Interviewer: The target is dynein light chain from Alveolata: MESKDGKNAKIVIRNQEMPEDMRKDAEEQATKAVEMYKHVRDIADHIRRFFDSKHQPTWNCIVGRYFGSKVTYESKRYIYFSIGQLSVLLWRCA

The starting antibody Fv has a heavy chain (HC) and a light chain (LC), each numbered sequentially: VH: EVQLVESGAEVKKPGSSVKVSCKASGGSFSFSIITWVRQAPGQGLEWVGGFFVILGTANYAQKFQGRVTITADESTSTAYMELTSLTSEDTAVYYCARIDVQSDEFNFPWGQGTLVTVSS VL: DIQLTQSPSSLSASVGDRVTITCQASQDTEGILNWYQQKPGKAPNLLIYDADNLQTGVPSRFRGSGSGTDFTFTISSLQPEDIATYYCQQFDESILTFGQGTRLEIK

Co-folded model of the target and the binder:
């Protein structure tokens, strides 16, 4: 049974092209954000801000349910994963 | 309070095309996936495809690949499904439905349906 | 592609009966399975979302349960207005899949 709000939830990578250090950051920040924020918009904004700060702007992040997507992204700057029932799409455009 | 209003019923000849519209009111259209589902007379529900508005990306059921195009116009909050090369097997009610990706609560409203009749 | 198989395809029951419909997925749905009621000439109406959550305004006699690949929909005491076709539905990312439907009639 997957958590609806992502708290204490398993992370599953769906698709990615991202260095290991960035992938670990994405997982860690998603885990933190679901504990810190109630609304998916705020969760997405937290992850986006972290990546803009640590991994050079400009990152985009969508958090929600019931979506999968393809986006145009900069090489090695894309991850799509779930945390519980929440999907996280994180990418940077060139 | 999201409402979806579809365009009116259509009668088409085999080999022609139909374009059904779905106007959304309320909620965030940009963070919507607009989904199309059809139902032939006496049959079950069949997914046609969907369009993720903010990303501008579409996904289609394999059965409809090459014949269907789903688009959206953000300025009018309206989605469109165009189906080409119609046959009598395409006679169905076509529903649009909306998923708000950013909603904290699940909400999946459906339009009233558009009857498309394909006959010679 | 996830396939959903409902059982039974149709049934008749009396007012007051407990009705059970099952939905089996070919792959783990991760708890994302919904149940709809469709009355003749109407759009499908969501009753249960994410396996066991009752949609706002839906009578409490409707219940959903299950996880993984096996899901159950129950009407605890059938009412005359419950005559309809019932569908299970799941999401695989943005791909929707529906069960074939279960037609419920009142004896």
């Amino acid at each position: 049974m997957e958590s609806k709000d992502g708290k204490n939830a398993k992370i599953v990578i769906r698709n990615q092209e991202m260095p290991e250090d960035m992938r670990k950051d994405a997982e860690e920040q998603a885990t933190k954000a679901v504990e810190m924020y109630k609304h998916v918009r705020d969760i997405a904004d937290h992850i986006r801000r972290f990546f803009d700060s640590k991994h050079q702007p400009t990152w985009n992040c969508i958090v929600g349910r019931y979506f999968g997507s393809k986006v145009t992204y900069e090489s090695k700057r894309y991850i799509y994963f779930s945390i519980g029932q929440l999907s996280v799409l994180l990418w940077r455009c060139a | 309070e999201v409402q979806l209003v579809e365009s009116g019923a259509e009668v088409k000849k085999p080999g022609s095309s139909v374009k059904v519209s779905c106007k959304a009111s309320g909620g965030s259209f940009s963070f919507s996936i607009i989904t199309w589902v059809r139902q032939a007379p006496g049959q079950g529900l069949e997914w046609v495809g969907g369009f993720f508005v903010i990303l501008g990306t579409a996904n289609y059921a394999q059965k409809f690949q090459g014949r269907v195009t789903i688009t959206a116009d953000e300025s009018t909050s309206t989605a469109y499904m165009e189906l080409t090369s119609l046959t009598s097997e395409d006679t169905a009610v076509y529903y649009c439905a909306r998923i708000d990706v950013q909603s904290d609560e699940f909400n999946f409203p459906w339009g009233q349906g558009t009857l498309v009749t394909v006959s010679s | 592609d996830i396939q959903l198989t409902q059982s039974p395809s149709s049934l008749s029951a009396s007012v007051g009966d407990r009705v059970t419909i099952t939905c089996q997925a070919s792959q783990d749905t991760e708890g994302i399975l919904n149940w709809y009621q469709q009355k003749p000439g109407k759009a499908p109406n969501l009753l249960i979302y994410d396996a066991d959550n009752l949609q706002t305004g839906v009578p409490s006699r409707f219940r959903g349960s299950g996880s993984g690949t096996d899901f159950t929909f129950t009407i605890s005491s059938l009412q005359p207005e419950d005559i309809a076709t019932y569908y299970c539905q799941q999401f695989d990312e943005s791909i929707l899949t529906f069960g074939q439907g279960t037609r419920l009639e009142i004896k």

Designer: Every structure and outcome here is a computer prediction, unconfirmed by experiment.

Interviewer: The first mutant changes LC serine 94 to methionine. The serine grazes target Phe67 and Gly68. What happens?

Designer: Predicted binding is about the same, so the parent, our best design so far, stays. Methionine also only skims the surface, though LC Glu93 now meets target Phe67.

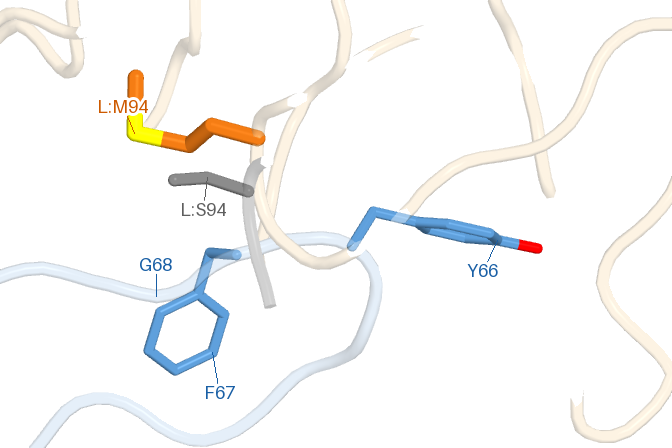
LC serine 94 to methionine near target Tyr66, Phe67 and Gly68, with the old side chain gray, the new orange and the target blue. Here and below, any dashes link polar atoms that lie close in one sampled model; some don't hold up in repeat predictions, and the text doesn't count them.

Interviewer: What about LC aspartate 50 to isoleucine? The aspartate hydrogen-bonds to target Tyr66.

Designer: That is predicted to destabilize the complex. Isoleucine touches target Gln85 but cannot make that hydrogen bond, which probably matters. HC Asp104 also loses contacts with target His39 and Val40.

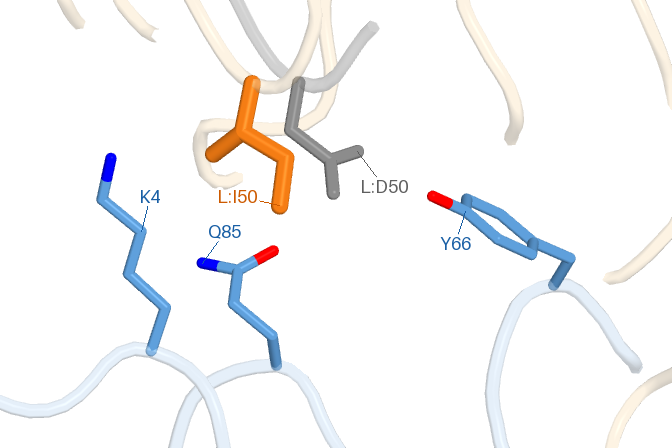
LC aspartate 50 to isoleucine, with target Lys4, Tyr66 and Gln85.

Interviewer: And HC glutamine 102 to serine with LC serine 94 to valine? The glutamine brushes target Val40 and Arg41, the serine target Phe67 and Gly68.

Designer: This mutant is predicted to bind worse. HC Ser102 rests against target Arg41, while LC Val94 finds no lasting contact. Neither change can be blamed alone.

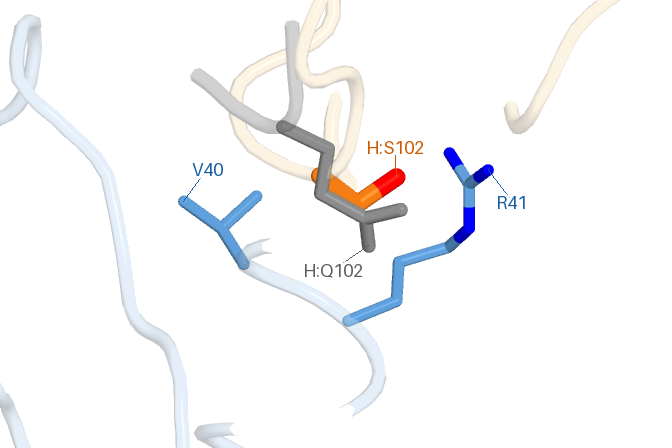
HC glutamine 102 to serine, with target Val40 and Arg41.

Interviewer: LC Ile32 lies against target Tyr66. What does isoleucine 32 to threonine do?

Designer: Predicted binding hardly moves. Threonine keeps the contact, suggesting that a smaller, more polar branched residue suffices.

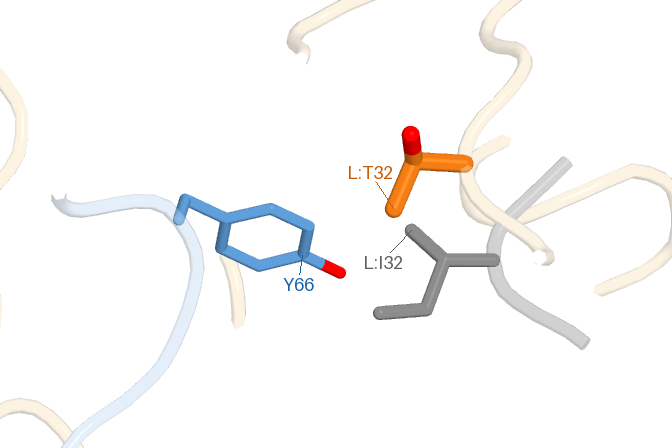
LC isoleucine 32 to threonine, with target Tyr66.

Interviewer: How about LC serine 94 to glycine, removing the side chain beside target Phe67 and Gly68?

Designer: It is predicted to bind about equally well. Glycine stays in faint contact, and LC Glu93 gains a salt bridge to target Arg14. The serine side chain seems to contribute little in this parent.

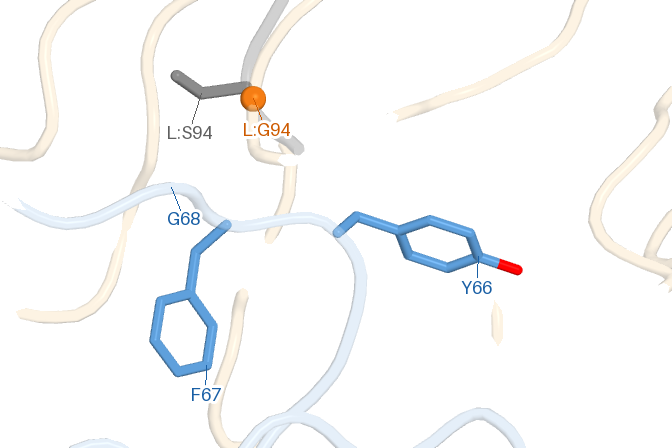
LC serine 94 to glycine, with target Tyr66, Phe67 and Gly68.

Interviewer: LC Glu30 forms a salt bridge with target Arg14. What about glutamate 30 to aspartate?

Designer: Predicted stability is essentially unchanged. The shorter acid keeps the bridge, and its backbone hydrogen-bonds to target Gln85 without evident benefit.

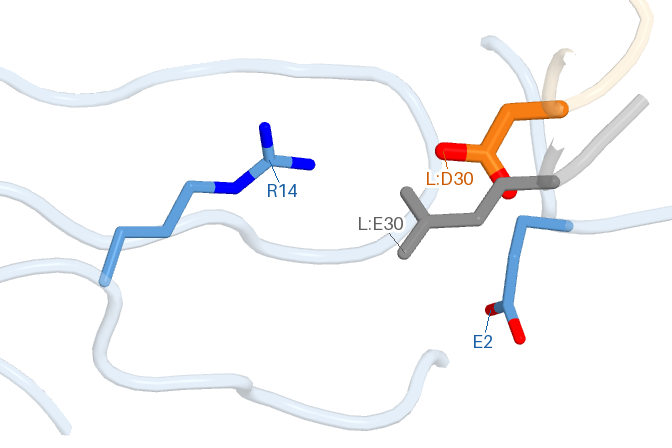
LC glutamate 30 to aspartate, with target Glu2 and Arg14.

Interviewer: HC Phe106 leans on target Tyr66. What comes of phenylalanine 106 to valine?

Designer: It is predicted to stabilize the complex, and this mutant becomes the parent. Valine still meets the tyrosine, HC Phe108 joins it, and HC Val101 forms a backbone-to-backbone hydrogen bond with target Arg65. Less bulk may let the loop settle closer.

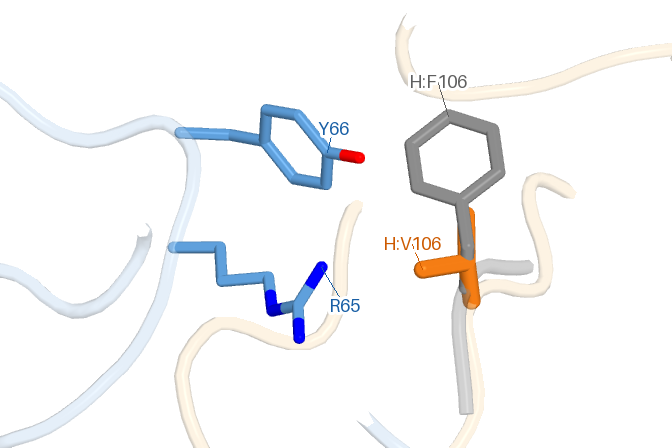
HC phenylalanine 106 to valine, with target Arg65 and Tyr66.

Interviewer: Next are HC phenylalanine 52 to leucine and HC threonine 57 to asparagine. The ring contacts target Ile62 and Phe67, while the threonine grazes target Lys70.

Designer: The pair is predicted to bind more weakly. Leucine loses steady contact, and asparagine only brushes target Gly68, Ser69 and Lys70. Lost aromatic packing is a plausible cause, though it is not isolated.

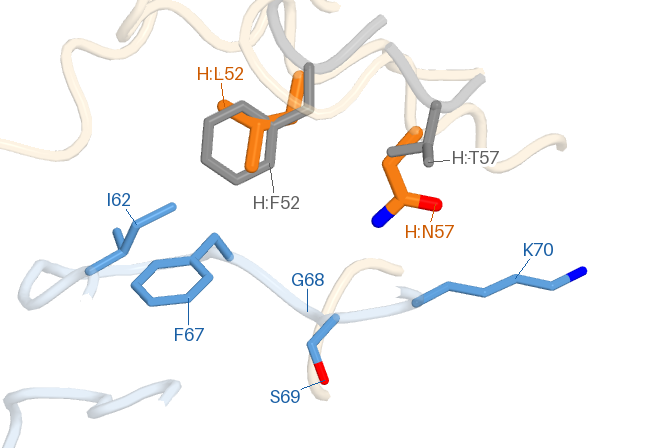
HC phenylalanine 52 to leucine and threonine 57 to asparagine, with target Ile62, Phe67 and Lys70.

Interviewer: What about LC aspartate 50 to leucine with LC aspartate 52 to glutamate? Asp50 now pairs with target Arg65, besides touching and hydrogen-bonding to target Tyr66. Asp52 just reaches target Lys4.

Designer: Together they are predicted to destabilize the complex. Leucine keeps only the packing against the tyrosine, and glutamate has no stable partner. The antibody shifts, trading some hydrophobic contacts for others. Both hydrophobic replacements of LC Asp50 accompany losses, suggesting its polar bonds matter.

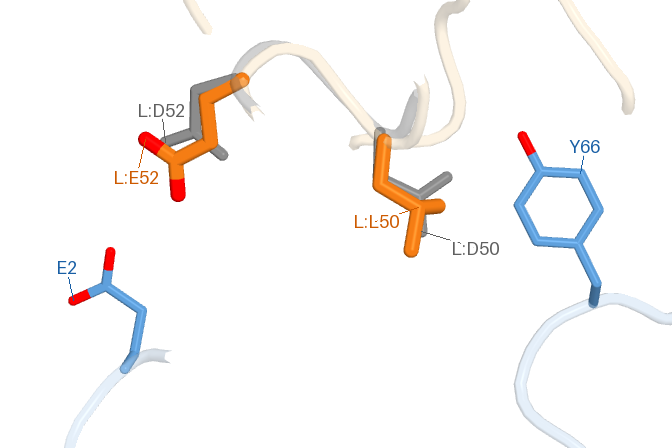
LC aspartate 50 to leucine and aspartate 52 to glutamate, with target Glu2 and Tyr66 and the parent overlaid on the new pose.

Interviewer: And HC valine 101 to isoleucine? The valine touches target Phe67 and bonds to the backbone of target Arg65.

Designer: Predicted binding is similar, so the parent stays. Both contacts persist. HC Gln102 gains contact with target Val40 while HC Asp104 loses some with target His39 and Val40, perhaps an even trade.

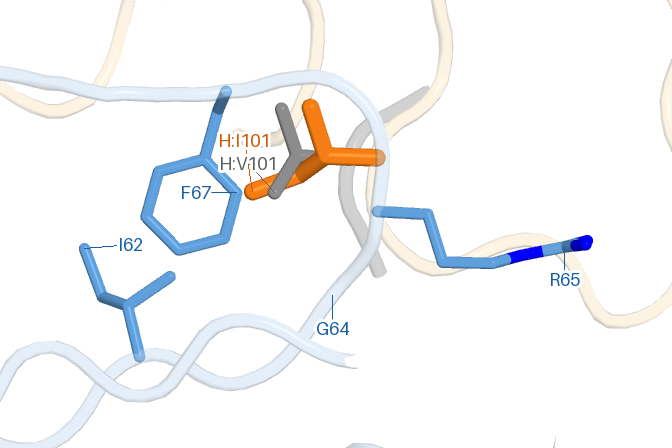
HC valine 101 to isoleucine, with target Ile62, Gly64, Arg65 and Phe67.

Interviewer: Suppose HC valine 101 to isoleucine comes with LC phenylalanine 91 to isoleucine. That ring sits against target Tyr66.

Designer: This mutant is predicted to bind more tightly, and both changes carry forward. LC Ile91 keeps the tyrosine contact, and HC Ile101 adds packing against target Arg65. HC Gln102 engages target Val40 and the Val63 backbone, and the HC Ala58 backbone bonds to target Lys70, although HC Asp104 releases target His39 and Val40. Since the HC change alone is neutral, the smaller LC residue probably helps, by itself or in combination.

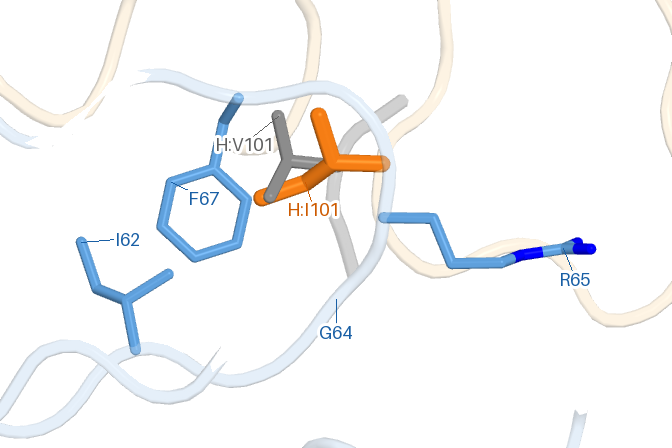
HC valine 101 to isoleucine in the double mutant, with target Ile62, Gly64, Arg65 and Phe67.

Interviewer: What of HC asparagine 59 to lysine with HC valine 106 to leucine? In this parent, the asparagine skims target Lys70, and the valine target Arg65 and Tyr66.

Designer: It is predicted to bind far worse. No reliable pose emerges, so contacts cannot explain it. Repulsion between lysines or crowding by leucine are only guesses.

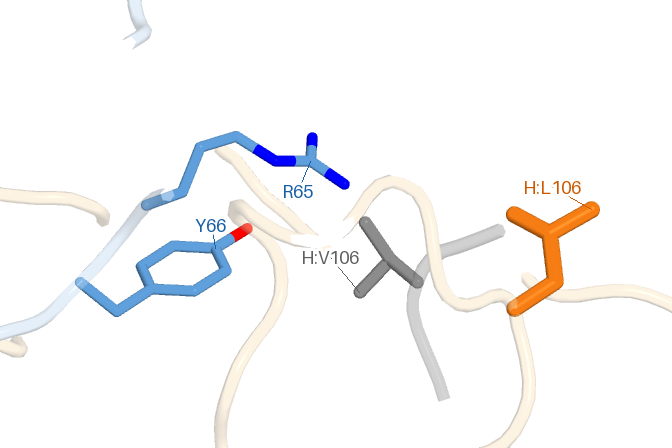
HC valine 106 to leucine, overlaid on the parent's pose, with target Arg65 and Tyr66.

Interviewer: LC Asn53 lightly touches target Lys4. How does asparagine 53 to aspartate fare?

Designer: It is predicted to be roughly neutral and is not kept. A salt bridge forms with that lysine, but may only repay the cost of shedding water.

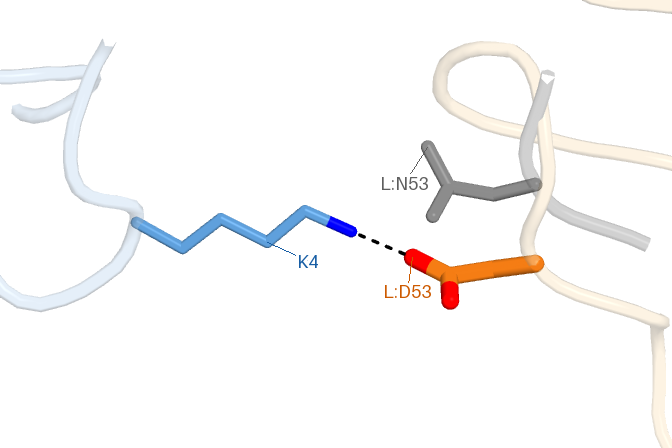
LC asparagine 53 to aspartate, with target Lys4.

Interviewer: And HC isoleucine 99 to leucine with LC serine 94 to asparagine? The isoleucine contacts target Tyr66, and the serine now hydrogen-bonds to the target backbone at Tyr66 and Gly68.

Designer: The mutant is predicted to bind more weakly. Leucine still meets the tyrosine, while asparagine holds target Gly68 but loses the backbone bond to Tyr66. That loss may contribute, but contacts come and go elsewhere too, leaving the cause uncertain.

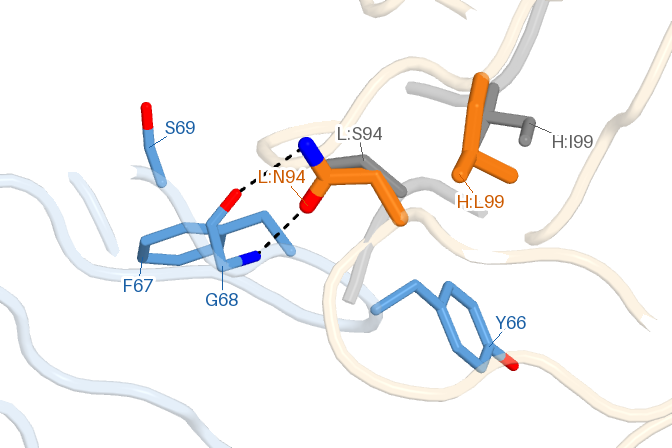
HC isoleucine 99 to leucine and LC serine 94 to asparagine, with target Tyr66, Phe67, Gly68 and Ser69.

Interviewer: What about HC threonine 57 to asparagine with LC glutamate 30 to lysine? The threonine brushes target Lys70, and the glutamate pairs with target Arg14.

Designer: This mutant is predicted to bind better and becomes the parent. Asparagine lies against target Lys70 and hydrogen-bonds to its backbone, while HC Ala58 loses its bond there. LC Lys30 touches target Glu2 and bonds through its backbone to target Gln85, and HC Asp104 regains target His39. These gains may outweigh placing a positive charge near target Arg14, but neither change earns sole credit.

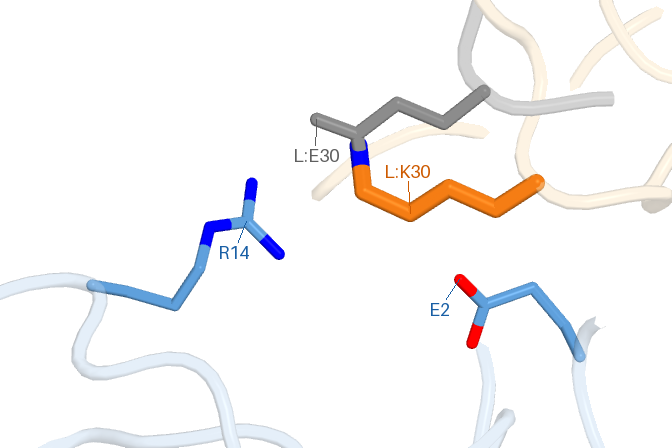
LC glutamate 30 to lysine, with target Glu2 and Arg14.

Interviewer: Which design is best overall?

Designer: That latest parent, carrying HC Asn57, Ile101 and Val106 with LC Lys30 and Ile91. It is predicted to bind far more tightly than the start, with a confidently modelled interface: VH: EVQLVESGAEVKKPGSSVKVSCKASGGSFSFSIITWVRQAPGQGLEWVGGFFVILGNANYAQKFQGRVTITADESTSTAYMELTSLTSEDTAVYYCARIDIQSDEVNFPWGQGTLVTVSS VL: DIQLTQSPSSLSASVGDRVTITCQASQDTKGILNWYQQKPGKAPNLLIYDADNLQTGVPSRFRGSGSGTDFTFTISSLQPEDIATYYCQQIDESILTFGQGTRLEIK

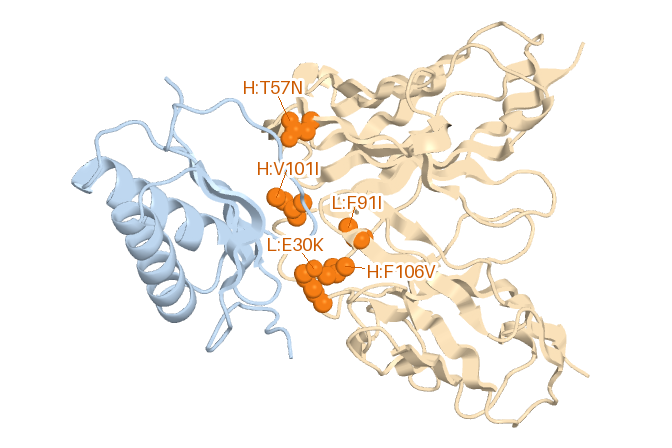
The final complex, with the target pale blue, the binder pale orange and changed side chains as orange spheres.

Interviewer: So what does this target want from a binder?

Designer: The predictions favor hydrophobic cover for target Tyr66 and Phe67. HC Ile99 and Phe108 and LC Ile32 and Ile91 surround the tyrosine, while HC Ile33, Phe52 and Ile101 meet the phenylalanine. HC Leu55 covers target Ile62, Val71 and Trp91. At HC 106, and probably LC 91, a compact branched side chain is favored over a ring.

They also favor polar anchors: LC Asp50 for target Arg65 and Tyr66, the acids LC Asp92 and Glu93 for target Arg14, and hydrogen bonds to the target backbone from HC Asn57, Ile101 and Gln102 and LC Ser94.

They argue against hydrophobic residues at LC 50 and against combining HC Lys59 with Leu106. More tentatively, because the evidence comes from paired changes, they discourage removing the ring at HC 52, shortening HC Gln102, or placing leucine at HC 99 or valine or asparagine at LC 94.